The target is an SMI1/KNR4 family protein from Bacillus, and the sequence shown may be one domain of it. Every structure and every change in binding below is calculated by a model from predicted interfaces; nothing here is measured.

Target sequence: MLVEDMILNYFRKYQDEDSVIYGTLTDEEVSYIERELNVKLPDSYKWYIKQFGTGGILGIWIEGGSPGEIEESTVIETTRTFQEQGLPDGYVVIVNHGPYLMVLDTNQMKDGECPVLNWSPYEDNTIYAKDHFFEYLLCEIIEGIDSFAE

Starting binder, 82 residues: MKRKKLSPEELKELAKKRIEQIKKIIEEAKKLGLSEKDLREYIGSGGYGDYEEMNEKDAARVLQTYKYALRVHRKRKKEKEK

Here is the predicted structure of the unmutated complex.
């Protein structure tokens, strides 16, 4: 079973009234985000935002695209905000947890994928989290299931 | 998931729904020992002082952020119990 199919199954099963999912993006909308951020995004993250735009399930909020209002995409707004606070070029902010962020390091692109890092504007110590966005996302989904579903 | 563009009136109603959901999460958090101040520490830049004035986008982000905070607290509680 492809990882994409697993994610779609989890969304189908666990989406509820609290879930916020903006909706699908076109290929043009995804390309707009890459141009505005001046990066090549990993294939896994592009698939995710193409399917869901911005948001997620189980308390997961992945910054992404805003369908129909692509210039106001959450990933663009958030990444630019933290660029003003020292975010390195090539880092893309996909999750904001307050004290720290989860970012894609597109400077380490290999075979269409890049790592997910833990970054903070307040600390001089970037911490590796996962090799691959899908690995990060699946871990978050599994933890969400454990917390909210019995 | 189908793409949909909402009217301004639909966005206002959705924002009200999200705000009511945020209020429910705050009450659930209190039962688990989390204050609203604790939840606000998970909000990133931009801050949200008055829930009743949030647009749909801001409300959606706060809702999910607070739900994430509940998830973290529930995990910590389960780990203490075993």

The first step tests the mutation R71K. In the starting design, the incumbent, R71 sits on the binder's helix 3. Its side chain hydrogen-bonds to the backbone of the target's E140, forms salt bridges with E140 and E143, and packs against E143, G144, S147 and F148. Can lysine, also positively charged, do the same work?

Result: The predicted effect is negative, so R71 stays. K71 keeps its links to E140 and its packing on E143, S147 and F148, and its own backbone now hydrogen-bonds to S147. The salt bridge with E143 is gone. Probably lysine's single amine serves two acidic residues less well than arginine's broader charged group.

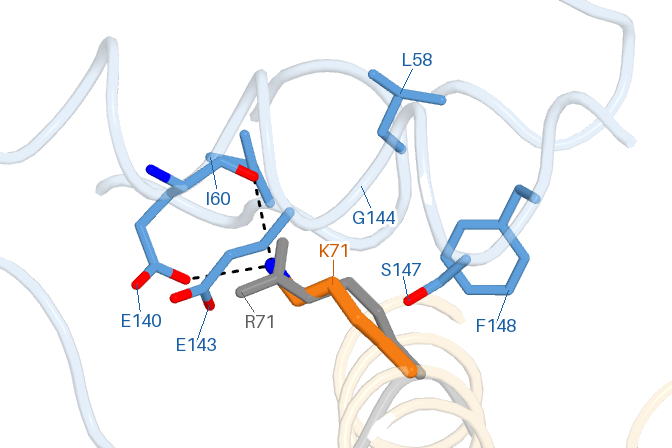
R71K, with the old side chain in gray, the new one in orange and target residues, including E140, E143, S147 and F148, in blue. These views use one predicted model apiece and draw its polar contacts as dashes; the text follows the consensus of the predictions, so the two can differ.

The next step tries R18F on the same incumbent. R18 lies on helix 1 of the binder and packs against the target's V20, in a loop that also holds the acidic D16, E17 and D18. Does an aromatic ring suit this spot better than a long charged chain?

Result: For R18F the predicted effect is negative, and the mutation is dropped. F18 still packs on V20, but the binder's Q21 loses its hydrogen bonds to E17 and D18, and K67 loses its salt bridge with D16. A likely factor is the removal of a positive charge beside an acidic loop.

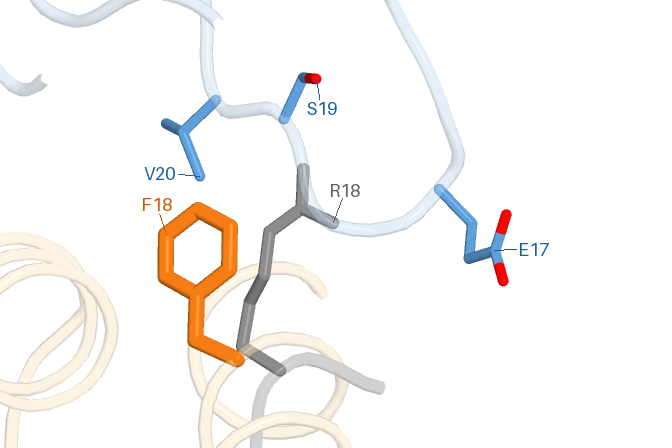
R18F beside target residues E17, S19 and V20.

Now consider Q64F. The binder's Q64, on helix 3, hydrogen-bonds to the backbone of the target's D18 and packs against W61. What happens when this polar side chain becomes a phenylalanine?

Result: The predicted effect is positive, and the design with F64 becomes the incumbent. F64 packs against D18, S19, V20, G56, I57, G59 and W61, a much wider patch than Q64 reached. Elsewhere, Q21 now hydrogen-bonds to E17 alone, and K57 gives up a salt bridge with E77. The gain plausibly comes from burying a greasy ring among largely nonpolar neighbors.

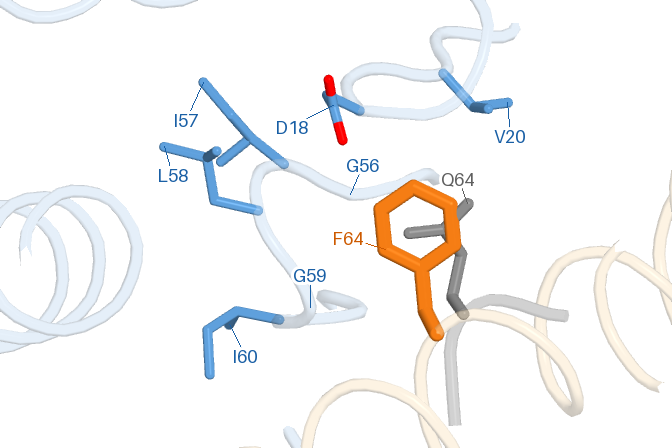
Q64F among target residues D18, V20, G56, I57, L58, G59 and I60.

This step makes three mutations at once: R18T, K57G and Y68L. R18 only grazes the target's D16, V20 and Y22. K57, on helix 3, packs on Y22 and W61 and hydrogen-bonds to S66. Y68, further along that helix, packs on I60 and H97 and hydrogen-bonds to Y100. Can the binder do with smaller side chains at all three positions?

Result: Here the predicted effect is strongly negative, and the incumbent stands. The model finds no placement of the variant it can trust, so there are no new contacts to read. All three mutations trim side chains that touch the target, which may be the trouble, but nothing separates their shares.

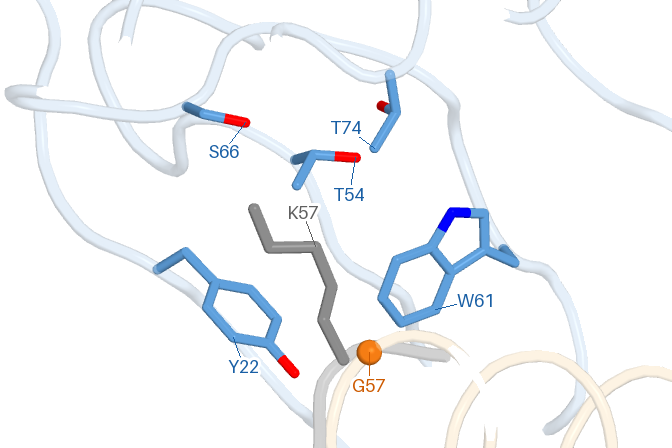
K57G, the variant laid onto the earlier design's pose, near target residues Y22, T54, W61, S66 and T74.

The following step is E56K. E56 sits near the start of the binder's helix 3, where it hydrogen-bonds to the target's Y22 and packs against it. Would a side chain of opposite charge hold the same place?

Result: The mutation is rejected, its predicted effect being strongly negative. K56 makes no lasting contact with the target, and Q21 loses its hydrogen bond to E17. Some contacts appear elsewhere, among them the binder's Y42 packing on P99. The reversed charge may be at fault, but the contacts alone do not account for so large a drop.

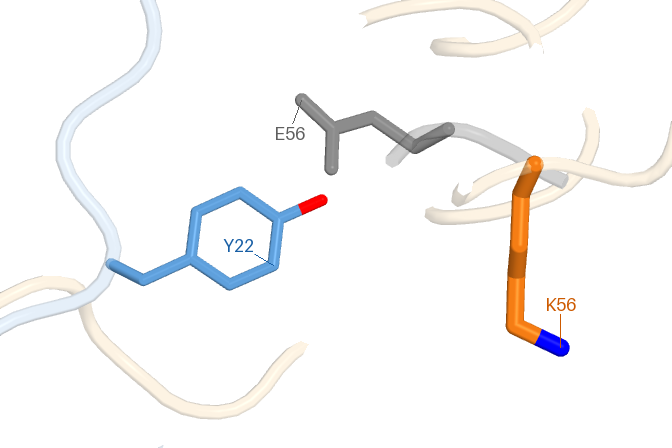
E56K beside target residue Y22.

Next comes K17P. K17 is on helix 1 of the binder and does no more than brush the target's E17. Does it matter if this lysine becomes a proline, a residue that usually fits poorly inside a helix?

Result: The predicted effect is neutral, and the incumbent is kept. P17 has no stable contact with the target. The binder's M1 also leaves R12 and F52, and Q21 loses its hydrogen bond to E17. That the prediction hardly moves suggests these contacts carry little weight.

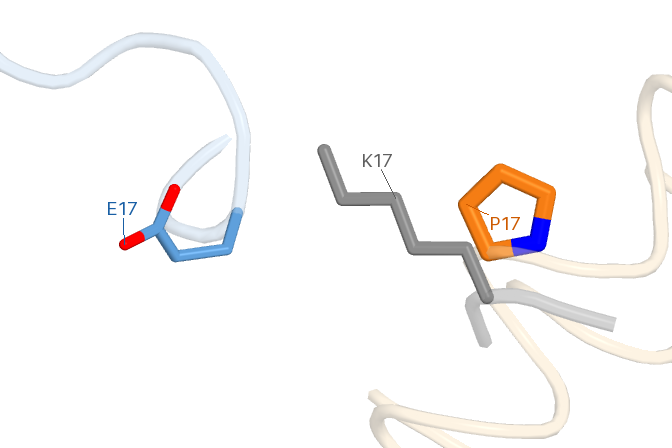
K17P beside target residue E17.

F64R returns to a position already changed. In the incumbent, F64 packs on the target's D18, S19, V20, G56, I57, G59 and W61. With an acidic residue among those neighbors, could arginine do as well there?

Result: No; the predicted effect is strongly negative. The model cannot place this variant with confidence, so its contacts are unknown. A reasonable inference is that a charged side chain is poorly matched to a mostly nonpolar patch, even with D18 at its edge.

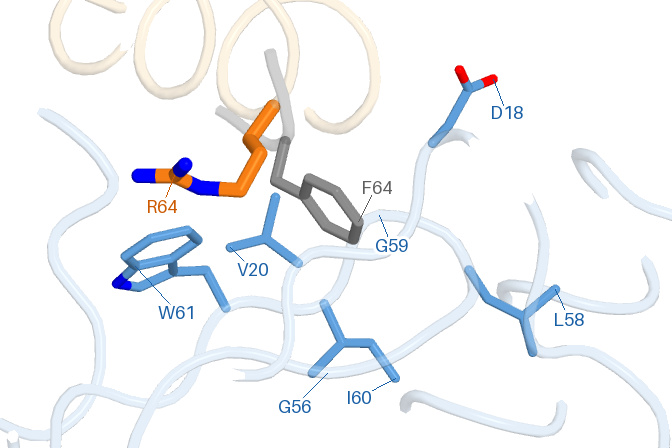
F64R near target residues D18, V20, G56, L58, G59, I60 and W61.

A gentler change at the same place is F64Y, which keeps the ring and adds a hydroxyl. The starting point is again F64, packed across the patch from D18 to W61. Is the extra polar group welcome?

Result: Tyrosine's predicted effect is negative, and F64 remains. Y64 hydrogen-bonds to the backbone of V20 and packs on V20, G59, I60 and W61, but it leaves D18, S19, G56 and I57. New polar links elsewhere, such as Q21 to D18, do not make up the difference. The hydroxyl probably costs some of the snug nonpolar packing.

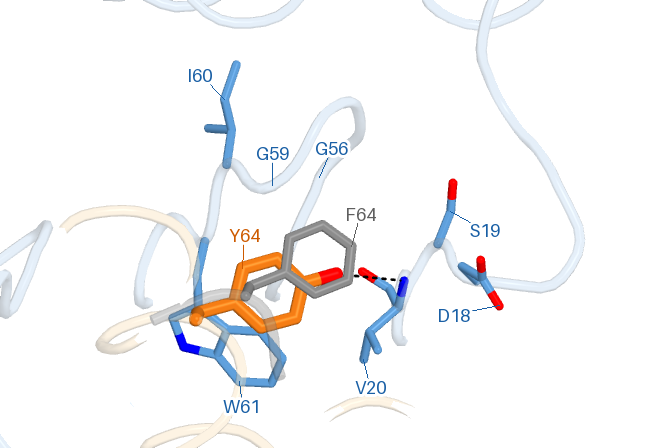
F64Y near target residues D18, S19, V20, G56, G59, I60 and W61.

The step R71F goes back to the far end of the interface. R71 now hydrogen-bonds to the backbone of the target's E140, forms a salt bridge with E140, and packs on E143 and S147. Can a large aromatic side chain replace it?

Result: The model gives R71F a strongly negative predicted effect, and the arginine is retained. It offers no reliable placement for F71, so no contacts can be compared. The likely reason is charge: phenylalanine cannot pair with the acidic E140 and E143.

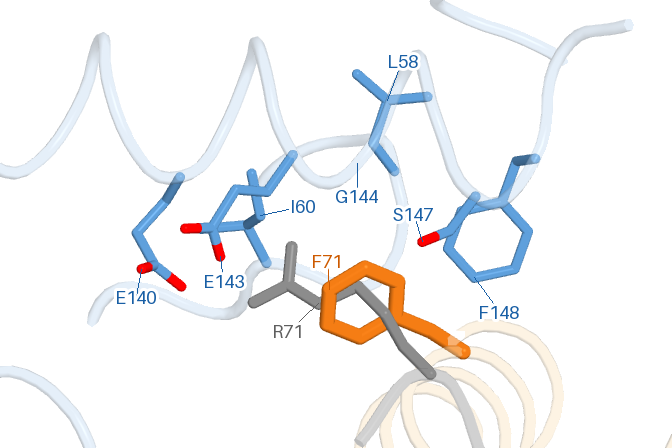
R71F near target residues L58, I60, E140, E143, G144, S147 and F148.

R61Q tests another arginine on the binder's helix 3. R61 packs on the target's W61 and T74, forms salt bridges with E63 and E77, and hydrogen-bonds to T78. Is a shorter, uncharged but still polar side chain enough?

Result: The predicted effect is strongly negative, so the mutation goes no further. The whole binder shifts on the target, and Q61 ends up packing on N96 and hydrogen-bonding to its backbone. Glutamine has no charge to offer E63 or E77, which probably weakens the hold on the original site.

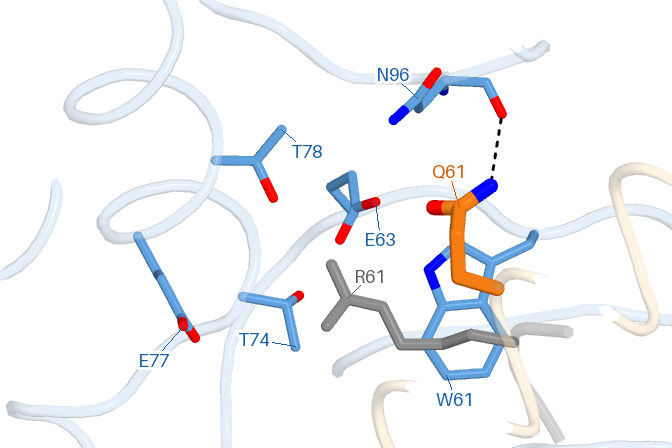
R61Q near target residues W61, E63, T74, E77, T78 and N96.

The mutation here is Q21R, on the binder's helix 1. Q21 hydrogen-bonds to the target's E17, in the acidic loop. What does a longer, positively charged side chain do there?

Result: Its predicted effect is positive, and the design with R21 and F64 is the new incumbent. R21 packs on E17 and forms salt bridges with E17 and D18. On helix 3, A60 gains packing on V20, L63 on D18 and F64 on I60, while Y42 loses its contacts with H97 and G98. Opposite charges meeting at the loop are the probable source of the gain.

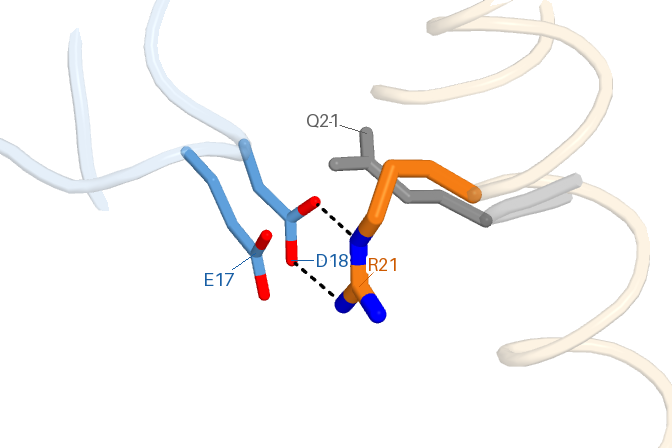
Q21R beside target residues E17 and D18.

Three mutations come together in this step: Y48Q, E53D and K57F. Y48 and E53 are in a binder loop and make no lasting contact with the target. K57 packs on Y22, hydrogen-bonds to S66 and forms a salt bridge with E69. What does the set do as a whole?

Result: The set has a negative predicted effect, and none of it is carried forward. Q48 and D53 still touch nothing steadily. F57 packs on Y22, W61 and T74 but gives up the polar links to S66 and E69. That loss may matter, though the step cannot say which mutation is responsible.

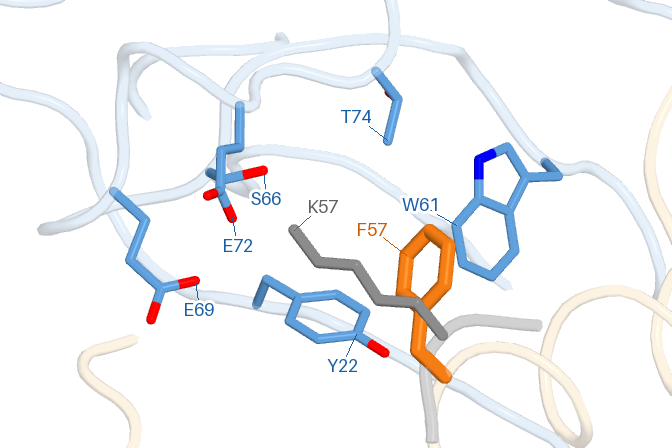
K57F near target residues Y22, W61, S66, E69, E72 and T74.

Another combined step applies R61M, L63I and R71I, all on the binder's helix 3. R61 packs on the target's W61 and pairs with E63. L63 packs on D18. R71 bonds to E140 through a salt bridge and a hydrogen bond to its backbone, and packs on E143, S147 and F148. Can nonpolar side chains hold all three places?

Result: Together they give a strongly negative predicted effect, and the incumbent is unchanged. M61 keeps W61 but not E63, I63 keeps D18, and I71 packs on G144, S147 and F148 without any link to E140. Losing two positive charges that face acidic residues is the likely cause, although the shares cannot be divided.

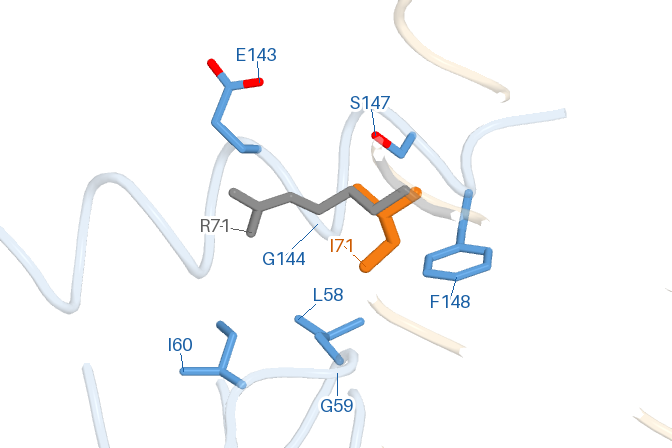
R71I near target residues L58, G59, I60, E143, G144, S147 and F148.

G46K changes a binder loop residue that has no steady contact with the target. Does a long, charged side chain make any difference there?

Result: It does, and the predicted effect is negative, so G46 stays. K46 finds no lasting contact of its own, while E56 loses its hydrogen bond to Y22 and its packing there. The contacts offer no clear explanation for the decline.

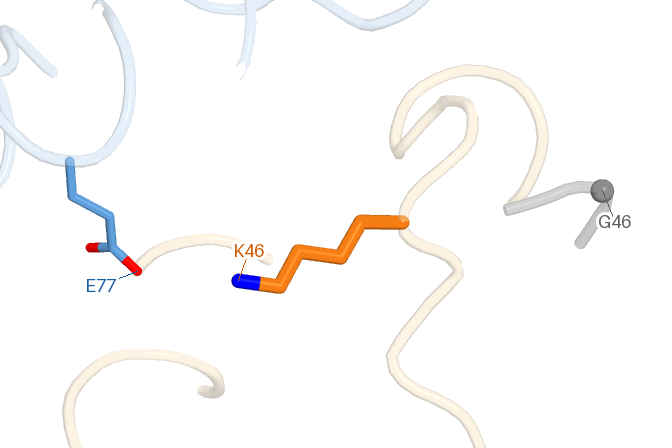
G46K, with the old binder laid onto the new pose, near target residue E77.

K2S lies in the loop at the start of the binder, where K2 only skims the target's T24. Is its charge or length worth keeping?

Result: The predicted effect is neutral, and the incumbent keeps K2. S2 merely grazes Y22 and G23, so one marginal contact has replaced another.

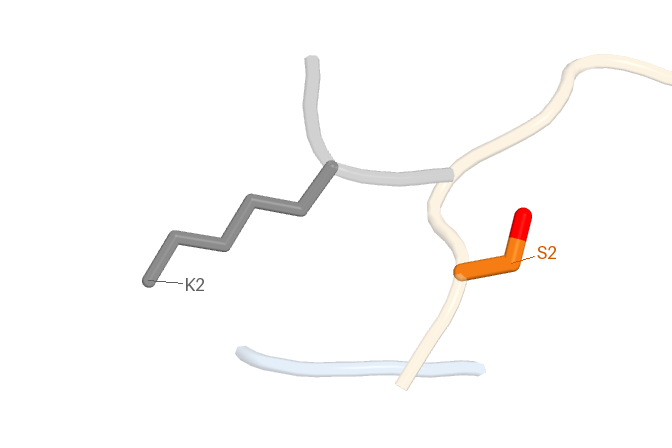
K2S, with the old binder laid onto the new pose and no target residue close enough to be drawn.

In the same loop, K5E reverses a charge. K5 has no steady contact with the target. Does the reversal reach the interface?

Result: Once more the predicted effect is neutral, and K5 is kept. E5 touches nothing steadily either. Around it, R3 gains a salt bridge with E69 and R21 packs on D18, while R18 leaves V20 and E56 leaves Y22. Evidently the E56 contact can vanish without much predicted cost.

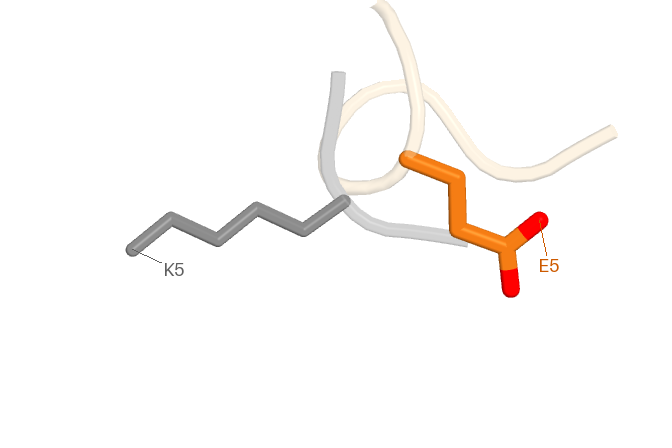
K5E, with no target residue close enough to be drawn.

This step combines K23Y, G46K and K57F. K23, on helix 1, and G46, in a loop, make no steady contact with the target. K57 packs on Y22, hydrogen-bonds to S66 and pairs with E69. G46K and K57F have both appeared before, in other company. What do they do with K23Y?

Result: The predicted effect is positive, and all three mutations enter the incumbent. F57 packs on W61 and T74, while Y23 and K46 still make no lasting contact. R21 adds packing on D18, but R18 leaves V20 and E56 leaves Y22. Aromatic packing on W61 may help, yet K57F is also part of a losing set and G46K loses alone, so the gain belongs to the combination.

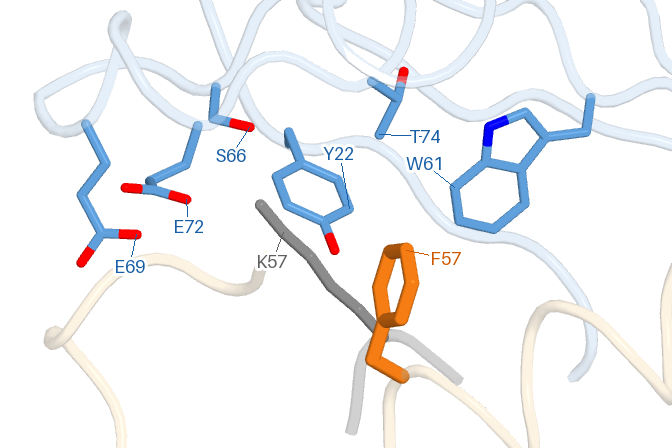
K57F, made together with K23Y and G46K, near target residues Y22, W61, S66, E69, E72 and T74.

That incumbent is the best design overall. It differs from the start by Q21R, K23Y, G46K, K57F and Q64F, and relative to the start the predicted effect is strongly positive.

Final binder: MKRKKLSPEELKELAKKRIERIYKIIEEAKKLGLSEKDLREYIGSKGYGDYEEMNEFDAARVLFTYKYALRVHRKRKKEKEK

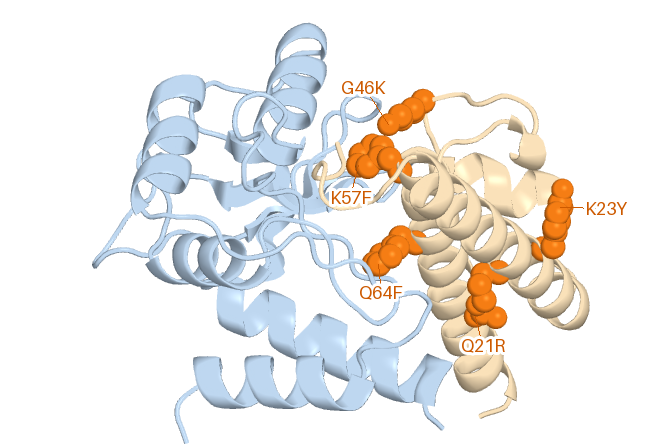
The whole final complex, with the target in pale blue, the binder in pale orange and the side chains that differ from the start as orange spheres.

For this target, the predictions favor a binder whose third helix carries most of the interface. At position 64 they favor phenylalanine, set against V20, G56, G59, I60 and W61; glutamine, tyrosine and arginine all fare worse. At 71 they favor arginine facing E140 and E143, since lysine is weaker and phenylalanine much weaker. Arginine is also favored at 61, where it packs on W61 and pairs with E63. On helix 1, arginine at 21 suits the acidic E17 and D18, and arginine is preferred to phenylalanine at 18.

Other lessons are less certain. Phenylalanine at 57 succeeds in one combination and fails in another, and tyrosine at 68, which meets H97 and Y100, is tested only alongside other changes. Glutamate at 56 is better not turned into lysine, though its contact with Y22 seems dispensable. The predictions advise against putting charge into the nonpolar patch around position 64 or removing positive charge opposite the target's acidic residues. Positions 2, 5 and 17 tolerate the changes tried, but position 46 shows that a residue without contacts is not always free to change.